The target is a DUF4136 domain-containing protein.

Target sequence: MKTLLCALLLTATLGCQSGSARVEQLFGGPQTMAALRAPDSTLAWRTSAKFAVKEGTETKGKLADYVILNGPVPVKESISTAIAGLLKKDIYEWNMAKGCEPIPGVAIEYTKGGDKLLIFFCFECDILLTYLNSKRVGGEDFDRIHRALAIEVKKIFTNDPAIQKL

Starting nanobody binder, numbered sequentially along the chain: EVQLVESGGGVVQPGGSLRLSCAASGSTFRSASMAWYRQAPGKQRELVALINFNDRTYSADSVKGRFTISRVNAKDTVYLQMNSLRPEDTALYYCYMFVLQLNGFSHYWGQGTLVTVSS

Predicted structure:
Amino acid sequence: MKTLLCALLLTATLGCQSGSARVEQLFGGPQTMAALRAPDSTLAWRTSAKFAVKEGTETKGKLADYVILNGPVPVKESISTAIAGLLKKDIYEWNMAKGCEPIPGVAIEYTKGGDKLLIFFCFECDILLTYLNSKRVGGEDFDRIHRALAIEVKKIFTNDPAIQKL
Amino acid sequence: EVQLVESGGGVVQPGGSLRLSCAASGSTFRSASMAWYRQAPGKQRELVALINFNDRTYSADSVKGRFTISRVNAKDTVYLQMNSLRPEDTALYYCYMFVLQLNGFSHYWGQGTLVTVSS
Repeated sequence: MKTLLCALLLTATLGCQSGSARVEQLFGGPQTMAALRAPDSTLAWRTSAKFAVKEGTETKGKLADYVILNGPVPVKESISTAIAGLLKKDIYEWNMAKGCEPIPGVAIEYTKGGDKLLIFFCFECDILLTYLNSKRVGGEDFDRIHRALAIEVKKIFTNDPAIQKL
Repeated sequence: EVQLVESGGGVVQPGGSLRLSCAASGSTFRSASMAWYRQAPGKQRELVALINFNDRTYSADSVKGRFTISRVNAKDTVYLQMNSLRPEDTALYYCYMFVLQLNGFSHYWGQGTLVTVSS
């Protein structure tokens, strides 16, 4: 509710913005956080970057800036809730510079009302990218939750050898 | 301010070799992903080769076995060694830098260096 109390307390220091405000911005604002917290539905895809796919491999279209390898598959509510629980916490290293062109192997879409929050995960480099209604709104590392996130993603793609090796 | 300066382009006969260089300045080069893209007349820009901060590489299928990307962090420079050149490799070659930073991604492009493969 009153997340900017720092400014009212006359604390004129750098980084007065709360961690939860930064997380909200990563996912496109407070309205889209509702999709993460209490979605109407959750879908997942196997994806890749076009440059990482062998020439001649058929893809099943595109999802935003990336190619679809398989899906969508519905995400069980318990798994959807567990992933959202990891993502909504201030686990991000906001000052990190990381030079890895994303090859996101997994995309997860949280839908609420008319809003679609689409999140791509690149486990090679622990980079996520966030899109609201097909427009990119953010990107950050997920180094701190790599293992916990991989555990949940393995439950979605149980027959996928690449995912099971995460 | 990041600047990328390519060099090493030119005219070469089929079967020949060239080495492209891209010097980066004002950057966190060691933390960056570096790549070479190319654009031939009438075609879309395409990735040729990419090297991530951890030295993992990717190459387009059309250049595998012929082109090698490498980096020398002490010189803030990425290289593309091009061997067994073919007329189809004729293009404007661009250096590209990518880094994830606070509030999104930073992308930087060079001006390009022309490679012409002809007899």

All structures and binding changes here are computed predictions, not measurements.

## Mutant 1

What does V99I do in the binder's CDR3?

Predicted binding improves, making this the reference, the design that subsequent mutants build on and are compared with. Both side chains rest against target Ala97, which the larger isoleucine may cover better. Binder Phe53 also gains contact with target Lys98.

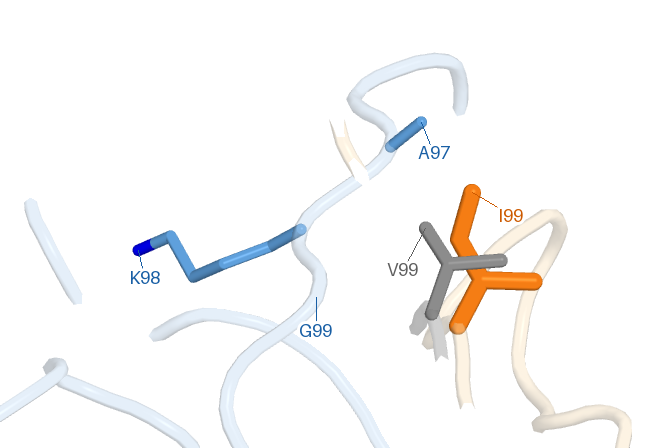
V99I beside target Ala97, Lys98 and Gly99, with the old side chain gray, the new one orange and target residues blue. Each close-up shows one of several predicted models, with close polar atoms joined by dashes; only those that persist from model to model count as bonds in the text.

## Mutant 2

How do F53D in CDR2 and H107Y in CDR3 fare together?

The pair ranks better and is kept. Asp53 gives up phenylalanine's contacts with target Lys98 and Cys100 but adds a hydrogen bond to the backbone of target Gly99. Binder residue 107 only grazes target Arg136 either way. The new bond may help, though neither replacement is tested alone.

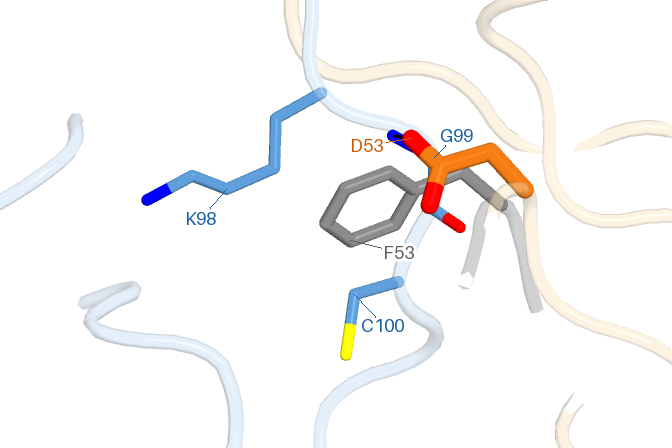
F53D beside target Lys98, Gly99 and Cys100.

## Mutant 3

What follows when S33A removes a hydroxyl from CDR1?

The replacement is predicted to be beneficial and joins the reference. Like serine, alanine lies against target Gly99 and Cys100, while binder Leu50 gains contact with target Phe51. A small nonpolar group may suit this close approach.

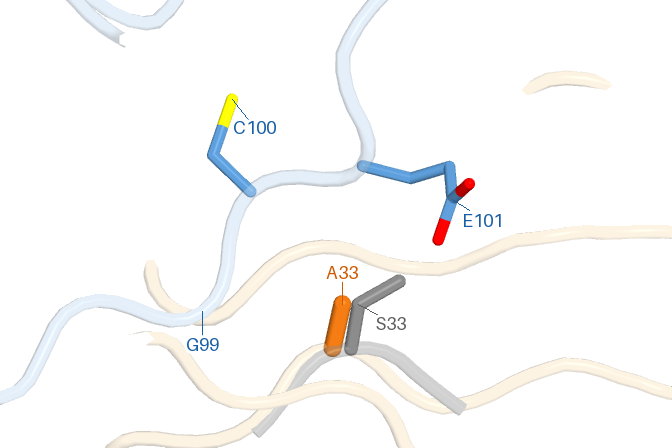
S33A near target Gly99, Cys100 and Glu101.

## Mutant 4

How does D53L in CDR2 compare with the reference?

Predicted binding is reduced, so Asp53 stays. Leucine preserves the backbone-to-backbone hydrogen bond with target Gly99 but cannot supply aspartate's additional one, suggesting that a polar side chain is useful here.

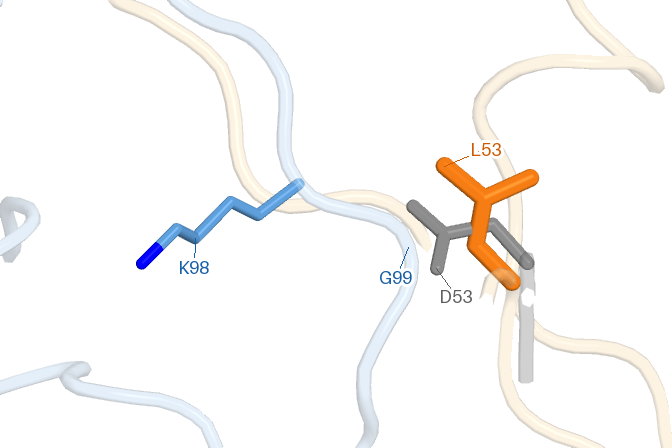
D53L beside target Lys98 and Gly99.

## Mutant 5

What comes of combining L102G, N103G and S106N in CDR3?

This mutant comes out ahead in the prediction and becomes the reference. Asn103 had no stable partner, whereas Gly103 forms backbone hydrogen bonds with target Gly139 and Glu140. Binder position 102 remains marginal, and 106 still makes no lasting contact. Glycine's flexibility may let the loop settle against the target strand, but individual contributions are unresolved.

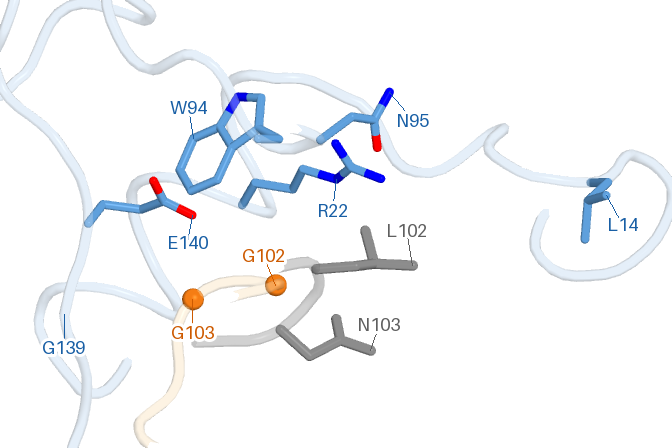
N103G and L102G with target Arg22, Trp94, Gly139 and Glu140.

## Mutant 6

Where do G102N and G104R, in the same loop, leave the design?

It ranks better, and both carry forward. Asn102 brushes target Trp94 and Glu140 as glycine did, and Arg104 finds no stable partner where glycine skimmed target Gly139. Binder Gly103 even loses its bond to that residue, so the contacts do not explain the gain.

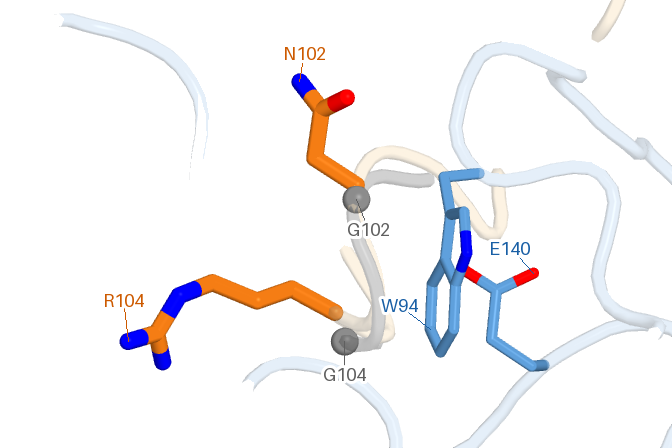
G102N and G104R with target Trp94 and Glu140.

## Mutant 7

What is the effect of N52L in CDR2?

It is predicted to be strongly deleterious and is dropped. Leucine touches target Cys100 as asparagine did, but the hydrogen bond to the backbone of target Glu101 disappears. Since the side chains are similar in size, the polar amide is probably what matters.

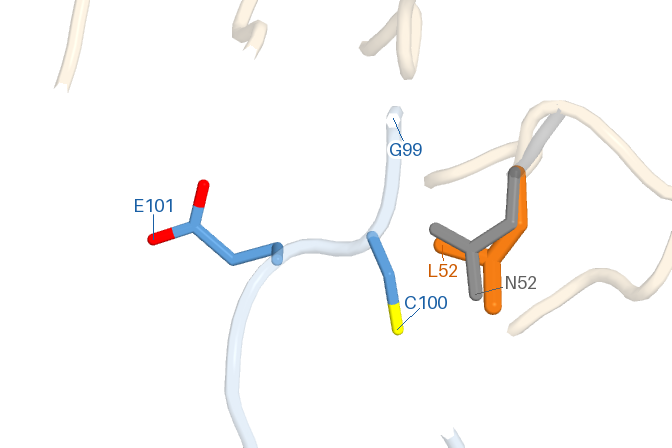
N52L beside target Gly99, Cys100 and Glu101.

## Mutant 8

How does R56K in CDR2 perform alongside F98M and G103M in CDR3?

The combination is predicted to be advantageous and becomes the reference. Met103 reaches target Arg22, Gln25, Leu26 and Trp94, and its backbone bonds to target Gly139 instead of Glu140. Lys56 preserves the salt bridge to target Glu124, while Met98 keeps phenylalanine's contacts with target Cys100 and Glu101 but not Pro102. Methionine's newly covered patch is a plausible source of the gain, though no mutant isolates it.

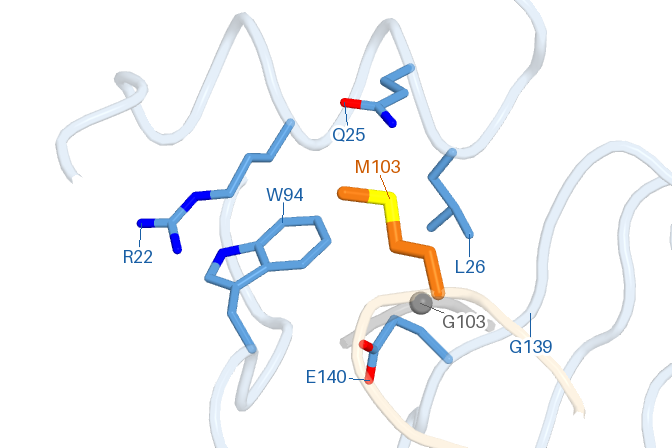
G103M with target Arg22, Gln25, Leu26, Trp94 and Gly139.

## Mutant 9

What happens with S31R and A33L in CDR1 plus F105I in CDR3?

Predicted binding falls sharply, and the reference stands. Phe105 touched target Pro102, Ile127, Leu129, Arg136 and Gly139; isoleucine retains only Leu129. Arg31 adds contact with target Ala97 and Leu33 with target Glu101, but binder Tyr58 loses its hold on target Ile103 and Glu124. Both the missing aromatic ring and crowding at binder position 33 could contribute.

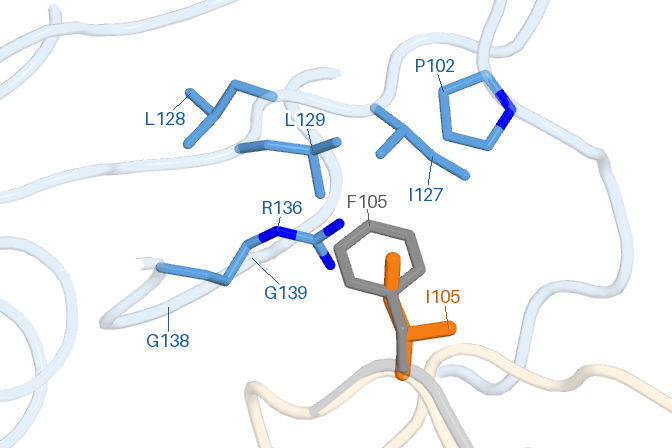
F105I with target Pro102, Ile127, Leu129, Arg136 and Gly139.

## Mutant 10

How does the design respond to D53P in CDR2 and Y96N in CDR3?

It ranks far worse, so neither is kept. Proline, lacking both a backbone NH and a polar side chain, loses aspartate's hydrogen bonds to target Gly99. The short Asn96 loses tyrosine's packing and hydrogen bond with target Glu101, and binder Tyr107 switches its bond from target Arg136 to Glu101. Either replacement could be costly.

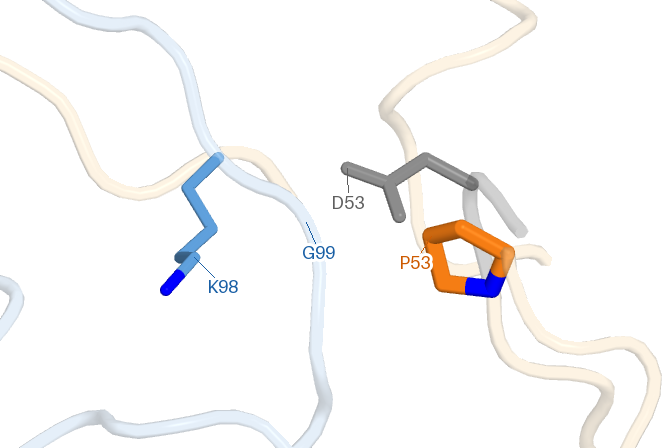
D53P beside target Lys98 and Gly99.

## Mutant 11

What about D53E and Y58F in CDR2 with Y96L in CDR3?

This mutant comes out behind in the prediction and is set aside. Glu53 maintains aspartate's bonds to target Gly99. Phe58 still lies against target Phe51 and Ile103 but lacks the hydroxyl that bonded to Glu124, and Leu96 loses contact with target Glu101. The tyrosine replacements therefore seem the likelier causes.

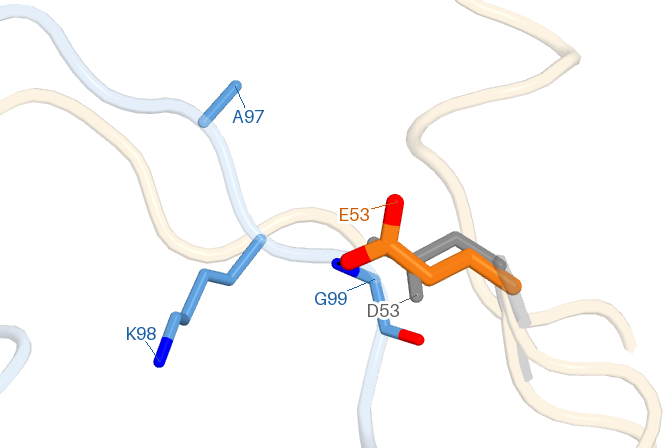
D53E near target Ala97, Lys98 and Gly99.

## Mutant 12

What does A33Y do in CDR1?

It is predicted to be severely damaging, and Ala33 remains. Alanine sat against target Gly99 and Cys100, whereas the tyrosine mutant cannot be placed reliably. Its contacts are thus unknown, though the ring may simply be too large.

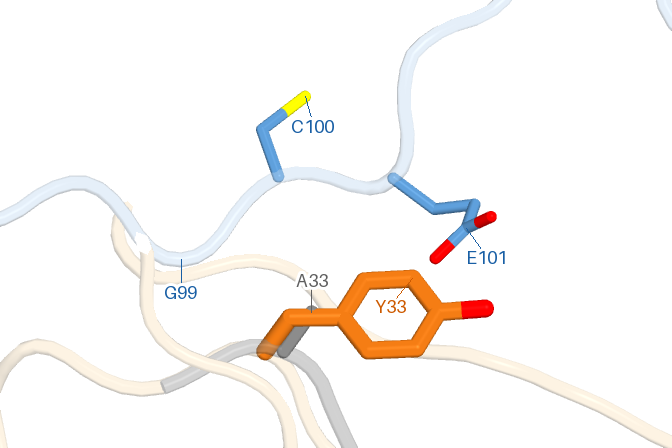
A33Y with target Gly99, Cys100 and Glu101.

## Mutant 13

How does Q101M in CDR3 fare?

Predicted binding is essentially unchanged, and the reference keeps Gln101. Both side chains lean on target Ala97, suggesting that this contact does not need the amide.

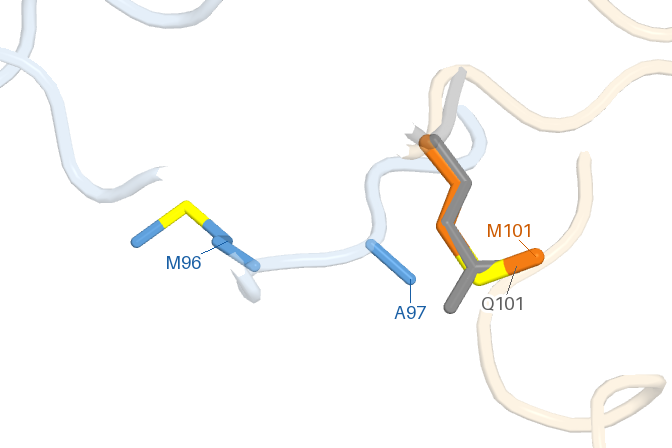
Q101M beside target Met96 and Ala97.

## Mutant 14

What results from A32G in CDR1 with N52G and D53E in CDR2?

The mutant ranks worse and is discarded. Gly52 loses asparagine's contacts with target Cys100 and Glu101, and residue 53 leaves target Gly99 to graze Cys125. Binder position 32 stays peripheral, while binder Arg30 gains a salt bridge to target Glu93. The binder appears to shift, perhaps because Asn52 no longer anchors it.

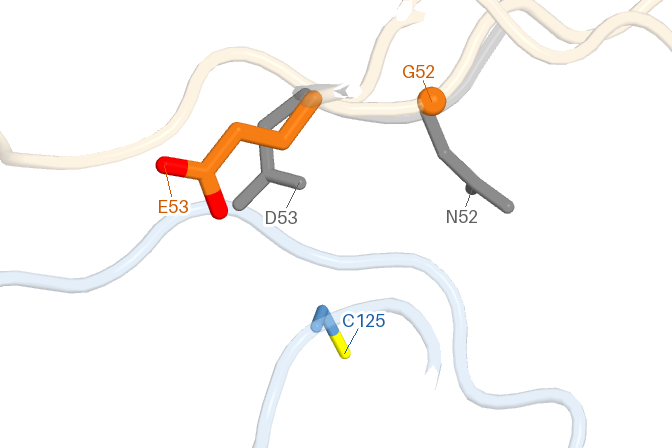
D53E and N52G with target Cys125, the old binder overlaid on the new pose.

## Mutant 15

What is the outcome of S31N in CDR1 with N102D in CDR3?

The pair is predicted to be neutral and is not adopted. Binder residue 31 still bonds to target Gly99 through its backbone, and 102 still only skims target Trp94 and Glu140. Neither side chain seems to contribute much directly.

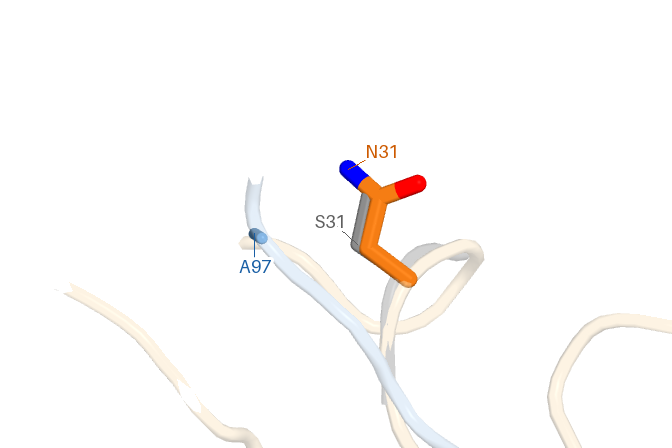
S31N near target Ala97.

## Mutant 16

How do D53S and Y58R in CDR2 compare with the reference?

They are predicted to be tolerated, without a clear gain, so the reference stays. Serine reproduces aspartate's hydrogen bonds to target Gly99, suggesting that charge is dispensable there. Arg58 keeps tyrosine's contacts with target Phe51 and Ile103 but loses the bond to Glu124. That bond may be optional, although the replacements could offset each other.

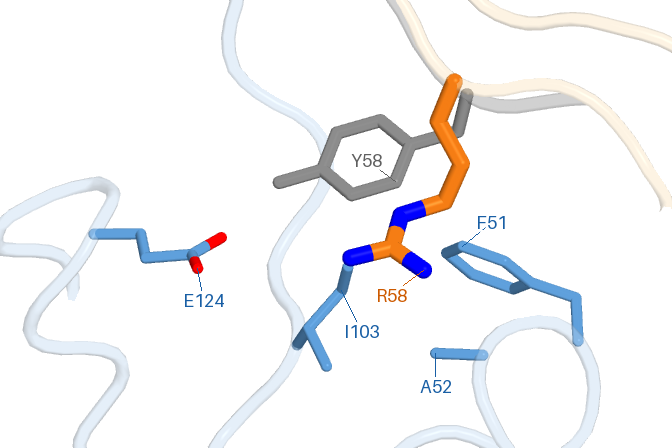
Y58R with target Phe51, Ala52, Ile103 and Glu124.

## What the predictions favor

The best design is mutant 8, which ranks far better than the start and carries S33A, F53D, R56K, F98M, V99I, L102N, N103M, G104R, S106N and H107Y.

Its sequence: EVQLVESGGGVVQPGGSLRLSCAASGSTFRSAAMAWYRQAPGKQRELVALINDNDKTYSADSVKGRFTISRVNAKDTVYLQMNSLRPEDTALYYCYMMILQNMRFNYYWGQGTLVTVSS

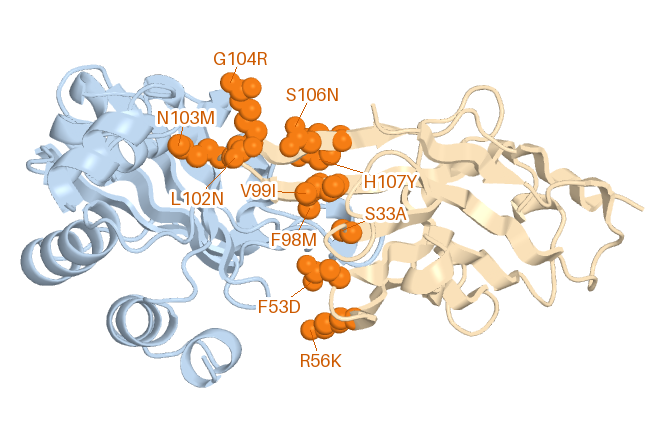
The final complex, with the target pale blue, the binder pale orange and side chains that differ from the start as orange spheres.

The predictions favor a binder that hydrogen-bonds along the target loop from Lys98 to Glu101, using the backbones of binder residues 31, 53 and 100. Around this loop they prefer a small alanine at binder position 33, asparagine at 52, a short polar aspartate or serine at 53, isoleucine at 99 and probably tyrosine at 96.

Larger side chains flank this core in the favored design. Binder Tyr58 covers target Phe51 and Ile103, and a positive residue at 56 pairs with target Glu124. Binder Leu100 and Phe105 cover the target strands around Ile127 and Gly139, while binder Met103 reaches target Leu26 and Trp94.

The clearest things to avoid are bulk at binder position 33, loss of the amide at 52 and leucine at 53. Proline at 53 and removal of the rings at 96 or 105 also look unfavorable, although that evidence comes only from combined replacements.